The starting design is an 89-residue helical minibinder, and the prediction finds no reliable way to seat it on its target, a head-tail connector protein from Bacillota. All structures and effects on binding described here are a prediction model's estimates, not measurements.

Target: MSQELLNETKEYLRIEVDYTEEDPFLSNLILAAKEYVKNATSVVVDDSNGLHRLAIFILISHWYENREAVSTGSVSKNLEFSLKSILLQIENCYSGDVL

Starting design: DDEEEEEKEREKQILILLKILKRILEKLEKRKFDKNAKDMVKSIIKLLANLIEEVKDDKDGKEILKIIKSLLKLSRKVLKEFEEKEEKD

Folding the sequences together gives this model.
């Protein structure tokens, strides 16, 4: 399960599956992305939910390309704004509301 | 001026997001149908539509708008393909 998510993350980042030197970093990015979504929406990420997966992969990809942002724990203002629609949907679709 | 610099920074971050979305879409296009993949494509379409509204009035936003619209077209193609596979099952 977490190995499946790690492999899928590497696929989206175009990292070969057998290149494992960054696996600890990627695993930390996955956890950080899940925590970010949980903190922003109060909803625990469901790995089987496509909207949740989209949100965490956007975050993971952002942090992978911008490693200084990872060390400060921040998301740039413009990426945060772009994710706002997805995060609101996560918050409200779990409760059955429509955005 | 400060507003132009702010637009440039926003467009830079949007381009990073668009690269990410393109990679995701290319992988989704090759996957067999499942509800998770279909929901991800729908979410991408909505996100791209929102990005169009963010940049449609930018001074030098024609190139980025062209890229967003190209990805939106691809996303709709992928969604239609998933819907056709769903009906066949």
């Amino acid at each position: 399960m977490s190995q499946e998510l790690l492999n899928e993350t590497k696929e989206y980042l175009r990292i070969e599956v057998d290149y494992t030197e960054e696996d600890p970093f990627l695993s930390n990015l996955i956890l950080a992305a899940k925590e970010y979504v949980k903190n922003a929406t109060s909803v625990v990420v469901d790995d089987s939910n496509g909207l949740h997966r989209l949100a965490i992969f956007i975050l993971i990809s952002h942090w992978y390309e911008n490693r200084e942002a990872v060390s400060t724990g921040s998301v740039s203002k413009n990426l945060e704004f772009s994710l706002k629609s997805i995060l609101l949907q996560i918050e409200n679709c779990y409760s059955g509301d429509v955005l | 001026d400060d507003e132009e610099e702010e637009e440039k920074e926003r467009e830079k971050q949007i381009l990073i997001l668009l690269k990410i979305l393109k990679r995701i879409l290319e992988k989704l296009e090759k996957r067999k149908f499942d509800k998770n993949a279909k929901d991800m494509v729908k979410s991408i379409i909505k996100l791209l539509a929102n990005l169009i509204e963010e940049v449609k009035d930018d001074k030098d936003g024609k190139e980025i708008l062209k890229i967003i619209k190209s990805l939106l077209k691809l996303s709709r193609k992928v969604l239609k393909e998933f819907e056709e596979k769903e009906e066949k099952d």

The first design carries N36R and M40L, both in binder helix 2, and ranks far better than the start. The binder now has a defined pose. R36 forms salt bridges with target E4 and E8 and hydrogen-bonds to the backbone of target D47, while its own backbone bonds to target R53. The acidic pair probably offsets the like charge of R53. L40 nestles among target Y12, R53, L54 and F57, a largely nonpolar patch suited to leucine. Both mutations are carried forward.

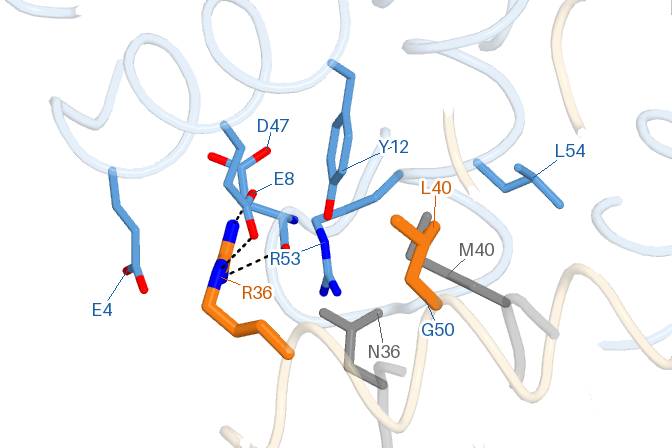
M40L and N36R near target E4, E8, Y12, R53 and L54, with old side chains in gray, new ones in orange and target residues in blue. Each close-up shows one of several predicted models, with close polar atoms joined by dashes; a bond that most other predictions lack is treated as absent in the text.

With I14L in helix 1 and L40Y in helix 2, computed binding goes far down from the best design so far. I14 had rested against target F81, and L40 had filled the patch around target Y12 and F57, but the pose is now uncertain. Tyrosine may be too bulky or polar for that patch, though I14L could share the blame.

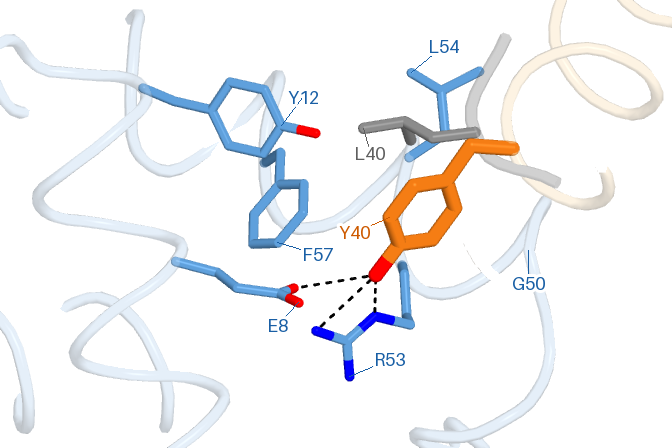
L40Y beside target Y12, R53, L54 and F57.

R31M, in the loop between the binder's first two helices, is expected to reduce affinity greatly. R31 makes a salt bridge with target E11 and a hydrogen bond to target Y12. Methionine has length but no charge or side-chain donor, and losing these bonds plausibly explains why the model can no longer place the binder.

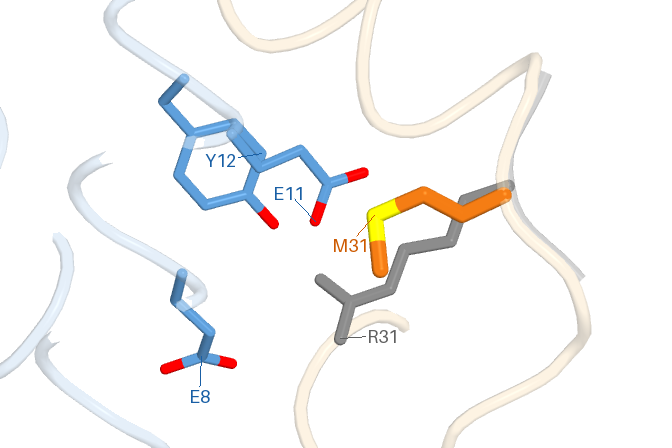
R31M near target E8, E11 and Y12, with the variant laid onto the earlier pose.

The helix 1 mutation I20L ranks worse. Leucine touches target I58 and S61, as isoleucine does, so the differences lie elsewhere. Binder R23 gains contacts with target Y12 and R14, but binder Q13 loses its hydrogen bonds to the backbone of target K77 and F81, and binder I16 leaves target N78. The differently branched side chain may shift the helix at the expense of its earlier turns.

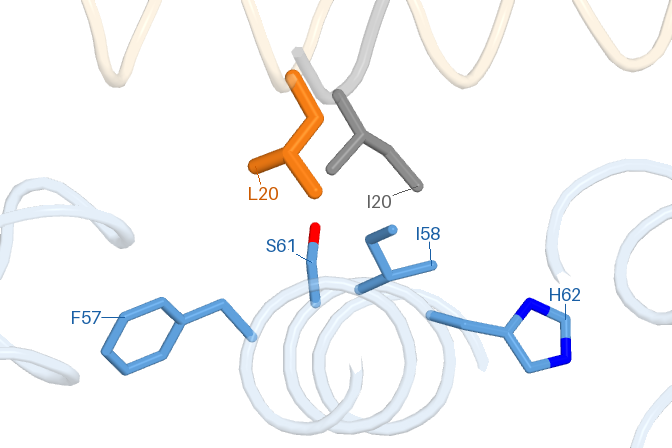
I20L with target F57, I58, S61 and H62.

K46D, in helix 2, leaves computed binding about the same. Lysine lies against target Q89, which the shorter aspartate only grazes. Since even a charge reversal is tolerated, the lysine contact seems to contribute little. The mutation is not kept.

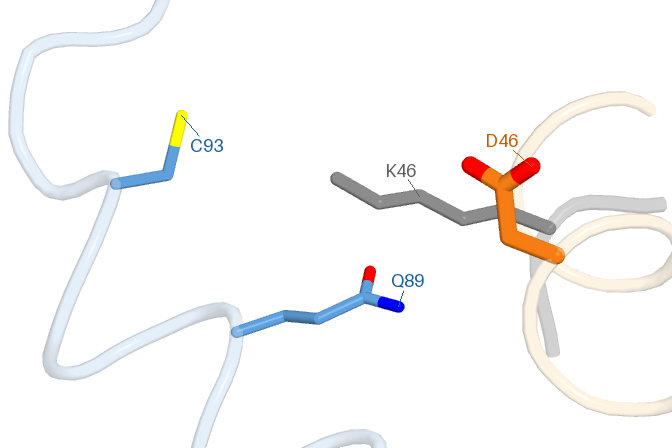
K46D near target Q89 and C93.

A design with L28Y, late in helix 1, is expected to be a much weaker binder. L28 sits against target Y12, and with tyrosine in its place no dependable pose emerges. Binder R31 and L40 also converge on Y12, so there may be too little room for another ring.

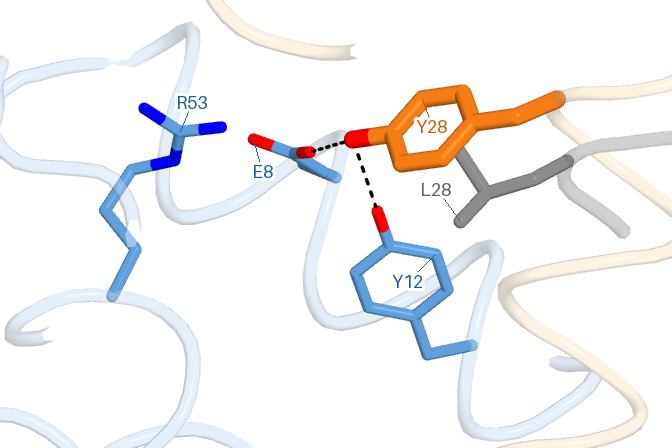
L28Y with target E8, Y12 and R53.

Pairing R36Y with D39E in helix 2 gives a design far inferior by the score. The pose is unresolved. D39 had only brushed target S48, G50 and R53, whereas R36 had formed salt bridges with target E4 and E8. The neutral tyrosine is the likelier cause, although the two mutations are not separated here.

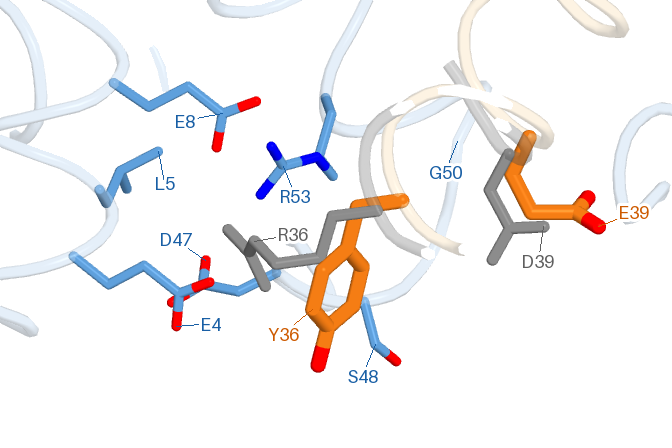
R36Y and D39E near target E4, E8, D47, S48 and R53.

R36L on its own sends computed binding sharply down. Leucine can neither pair with target E4 and E8 nor donate a side-chain hydrogen bond to the D47 backbone, and the binder again lacks a settled position. Nonpolar bulk appears to be a poor substitute at this acidic site.

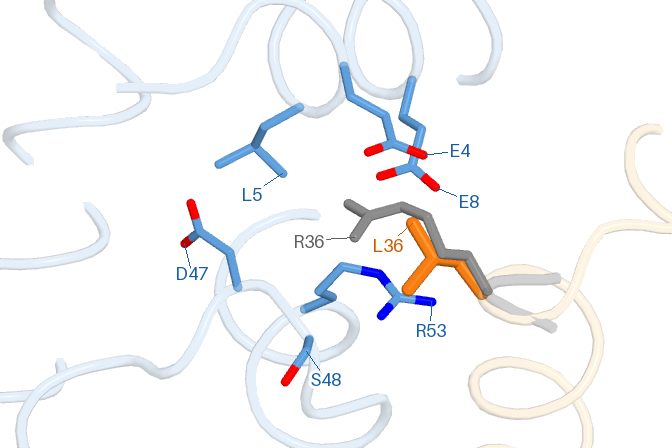
R36L near target E4, E8, D47 and R53, with the variant laid onto the earlier pose.

The next design combines K27F in helix 1 with L47I and N50S in helix 2, and it ranks worse. F27 keeps the lysine's contacts with target E11 and Y12. I47 still meets target I86 but trades L54 for L51, and the shorter S50 loses the asparagine's hydrogen bond to target Q89. Binder E26 also loses its salt bridge with target R14, and binder R31 its hydrogen bond to Y12. These polar losses may add up, but no single mutation can be blamed.

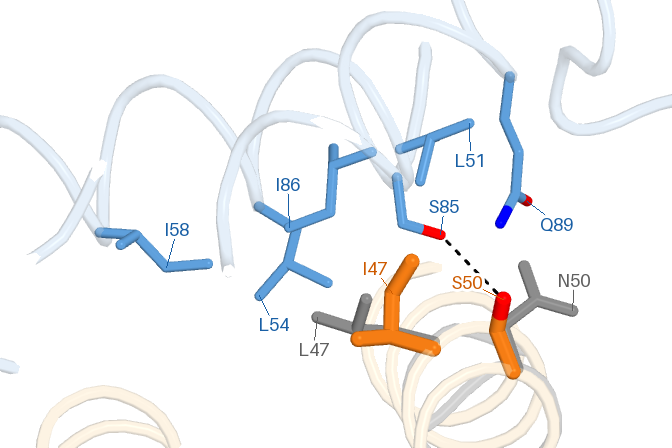
L47I and N50S with target L51, L54, S85, I86 and Q89.

R36N restores the starting residue at that position and is expected to reduce affinity steeply. Asparagine is short and uncharged, so it cannot replace the salt bridges to target E4 and E8, and the pose becomes unreliable. L40 is still present, which shows that M40L alone does not account for the first design's gain.

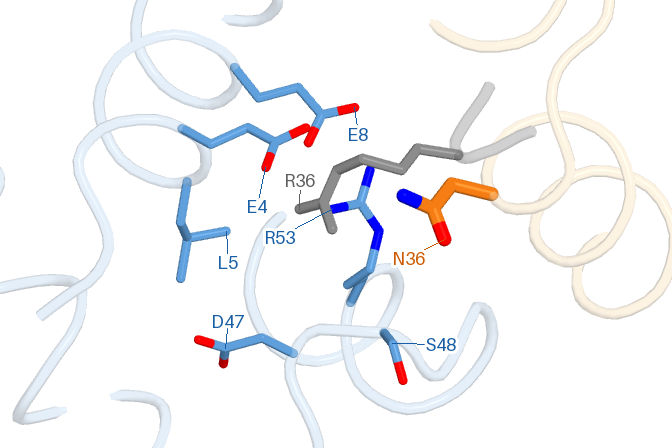
R36N near target E4, E8, D47 and R53.

R36Y together with E54Q, farther along helix 2, ranks far worse. No convincing pose is found. E54 had made only glancing contact with target F81, so suspicion falls mainly on the loss of arginine beside target E4 and E8, in line with the other substitutions at binder position 36.

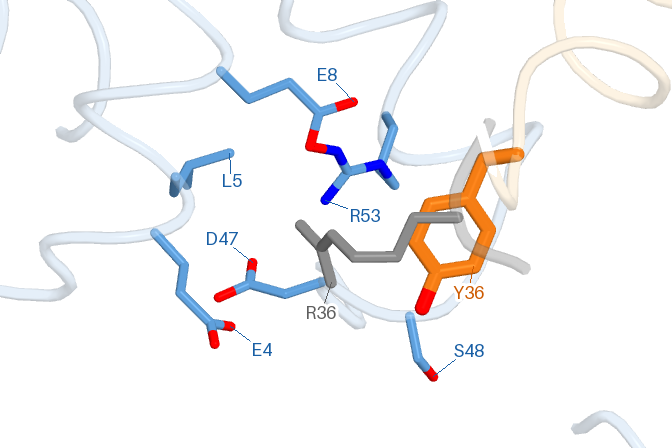
R36Y near target E4, E8, D47 and R53.

Combining I16R in helix 1 with R36K and D39G in helix 2 is expected to give a far weaker binder. The model cannot dock it with confidence. Lysine keeps the positive charge but lacks arginine's broad, branched set of hydrogen-bond donors. This is not a clean test of lysine, however, because I16R puts a charge where isoleucine met target N78, and glycine can destabilize a helix.

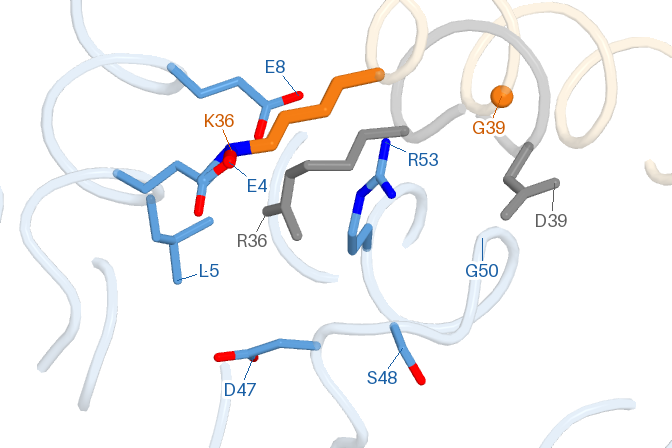
R36K and D39G near target E4, E8, D47, G50 and R53.

Under L21N and I24G in helix 1 plus L40Q in helix 2, computed binding drops a long way. L21 had touched target I58, I24 target Y12, and L40 the patch from Y12 to F57. Each hydrophobic side chain is made polar or removed, which probably strips the interface of its core and leaves the pose undefined.

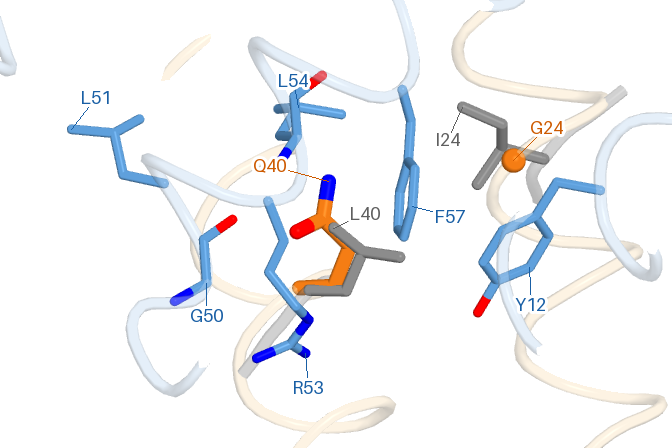
L40Q and I24G near target Y12, R53, L54 and F57, with the variant laid onto the earlier pose.

I24L alone, in helix 1, is far inferior by the score. Leucine still touches target Y12, while the backbone of binder R23 loses its hydrogen bond to target R14 and binder L40 loses contact with target R53. These modest changes do not fully explain so large a drop.

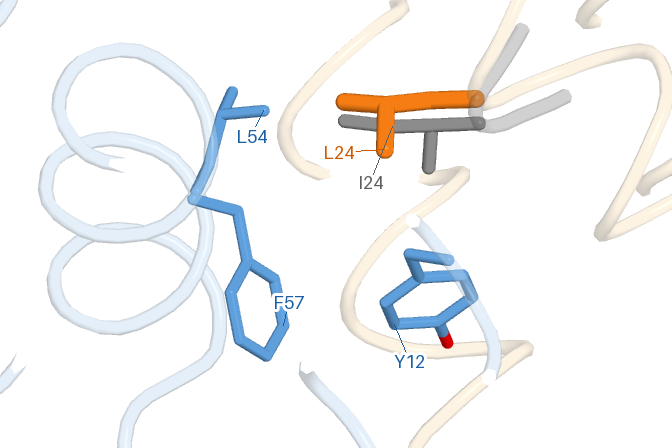
I24L with target Y12, L54 and F57.

I24F, at the same position, is expected to enhance affinity. Where isoleucine reaches only target Y12, phenylalanine also meets L54, F57, I58 and S61. Its broad ring seems to fill a hydrophobic hollow that neither isoleucine nor leucine spans. F24 joins R36 and L40 in the best design so far.

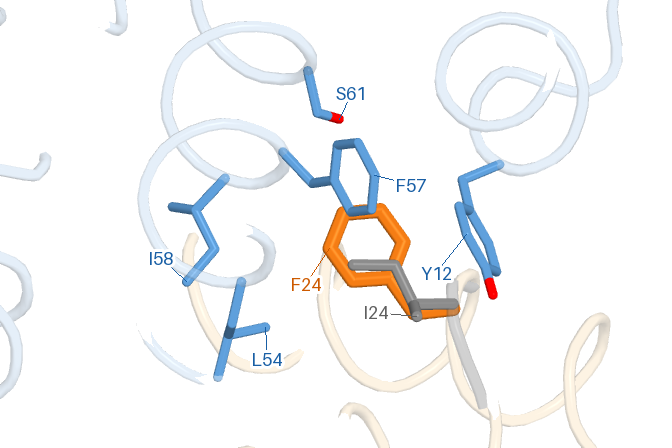
I24F with target Y12, L54, F57, I58 and S61.

With D39A, L47E and E54L, all in helix 2, the design ranks far worse than the F24 design. A39 has no lasting target contact, and L54 of the binder just grazes target N78. E47 gives up the leucine's contact with target L54, lying instead against target S82 and I86 and hydrogen-bonding to S85. Binder L21 also leaves target I58, and R36 loses its salt bridge with target E8. A charge beside nonpolar residues may displace the binder, though L47E is not tested alone.

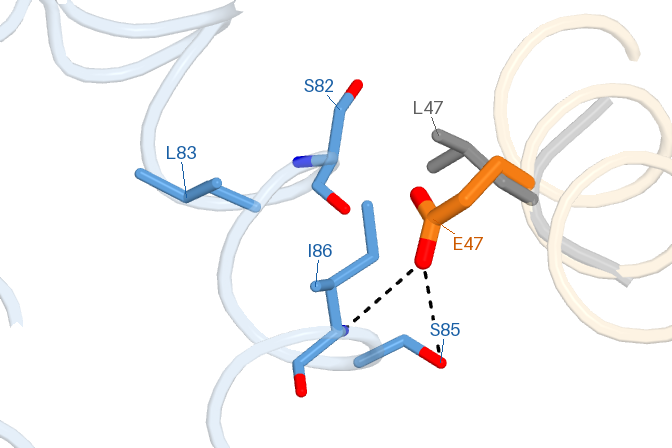
L47E near target S82, S85 and I86, with the old binder laid onto the new pose.

F24N in helix 1, with L47R and E54D in helix 2, is expected to reduce affinity heavily. The binder has no trustworthy placement. Asparagine cannot fill the hollow around target Y12 and F57, and arginine brings a charge where leucine met target L54 and I86. Either could be responsible, while E54 had no consistent contact to lose.

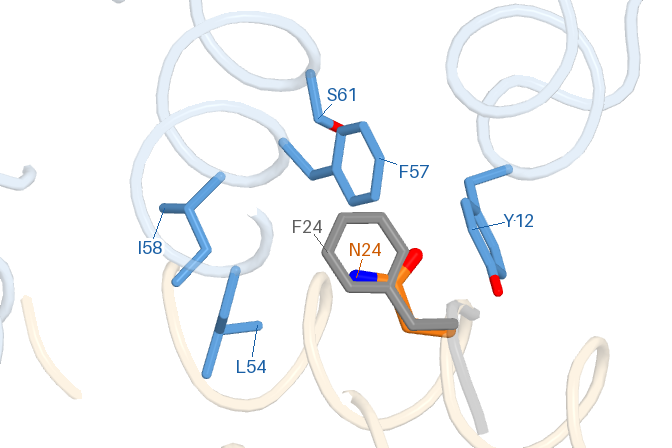
F24N near target Y12, L54, F57, I58 and S61, with the variant laid onto the earlier pose.

Computed binding goes down with I20V in helix 1 and K46Q in helix 2. The smaller valine loses target I58 and only skims S61. Q46 adds a hydrogen bond to target Q89, and binder R36 gains contact with target E8, but these do not compensate. Given the earlier I20L result, isoleucine's particular size and shape probably suit this spot.

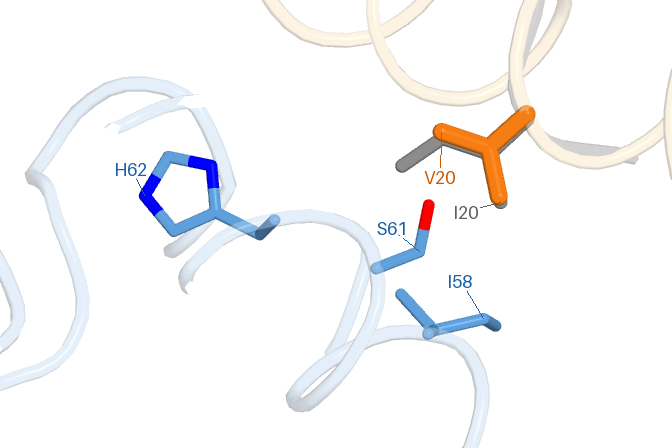
I20V with target I58, S61 and H62.

A design carrying E6M in helix 1 and S43A and K46N in helix 2 is superior by the score. Position 6 has no regular target contact before or after. A43 gives up the serine's hydrogen bonds to the backbone of target G50 and L51 but stays against target L51 and L54, where a small, nonpolar, helix-favoring residue makes sense. N46 hydrogen-bonds to target Q89, which lysine only leaned on. Their separate contributions are unknown, and all three mutations are kept.

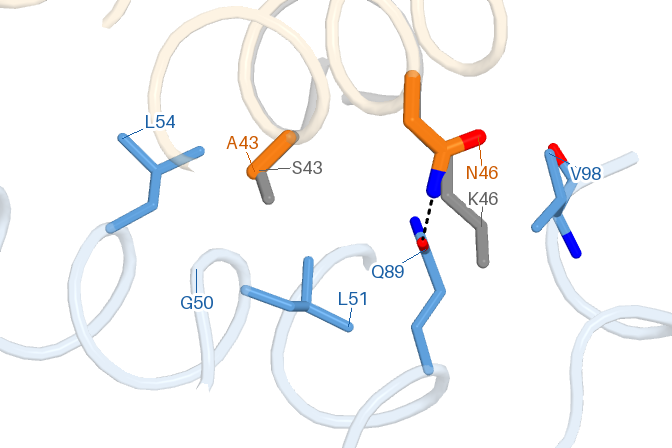
S43A and K46N with target G50, L51, L54 and Q89.

That design is the best overall. It carries E6M, I24F, N36R, M40L, S43A and K46N, ranks far better than the start and has a confidently predicted interface.

Final design: DDEEEMEKEREKQILILLKILKRFLEKLEKRKFDKRAKDLVKAIINLLANLIEEVKDDKDGKEILKIIKSLLKLSRKVLKEFEEKEEKD

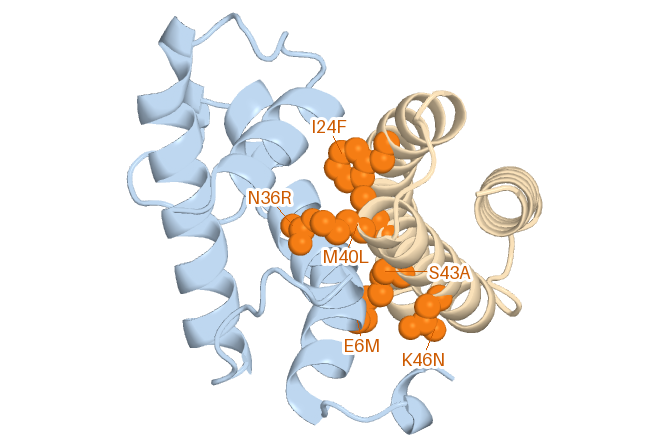
The whole final complex, with the target in pale blue, the binder in pale orange and side chains that differ from the start as orange spheres.

For this target, the predictions favor a closely fitted hydrophobic core over Y12, L54, F57 and I58. The binder supplies it with an aromatic ring at position 24, leucines at 21, 28, 40 and 47, and isoleucines at 20 and 44, with a small alanine at 43 beside target L51. Around that core, the predictions favor arginine at binder position 36 for target E4 and E8, and at 31 for target E11 and Y12. Binder E26 pairs with target R14, and binder Q13 bonds to the target backbone at K77, E80 and F81. Position 46 is more forgiving, and asparagine there can bond to target Q89.

The predictions argue against removing either of the arginines at 31 and 36, placing tyrosine at 28, or swapping isoleucine for leucine at 20 or 24. Evidence from combined mutations also counts against tyrosine at 40, valine at 20, and polar or charged side chains at 21, 24, 40 and 47.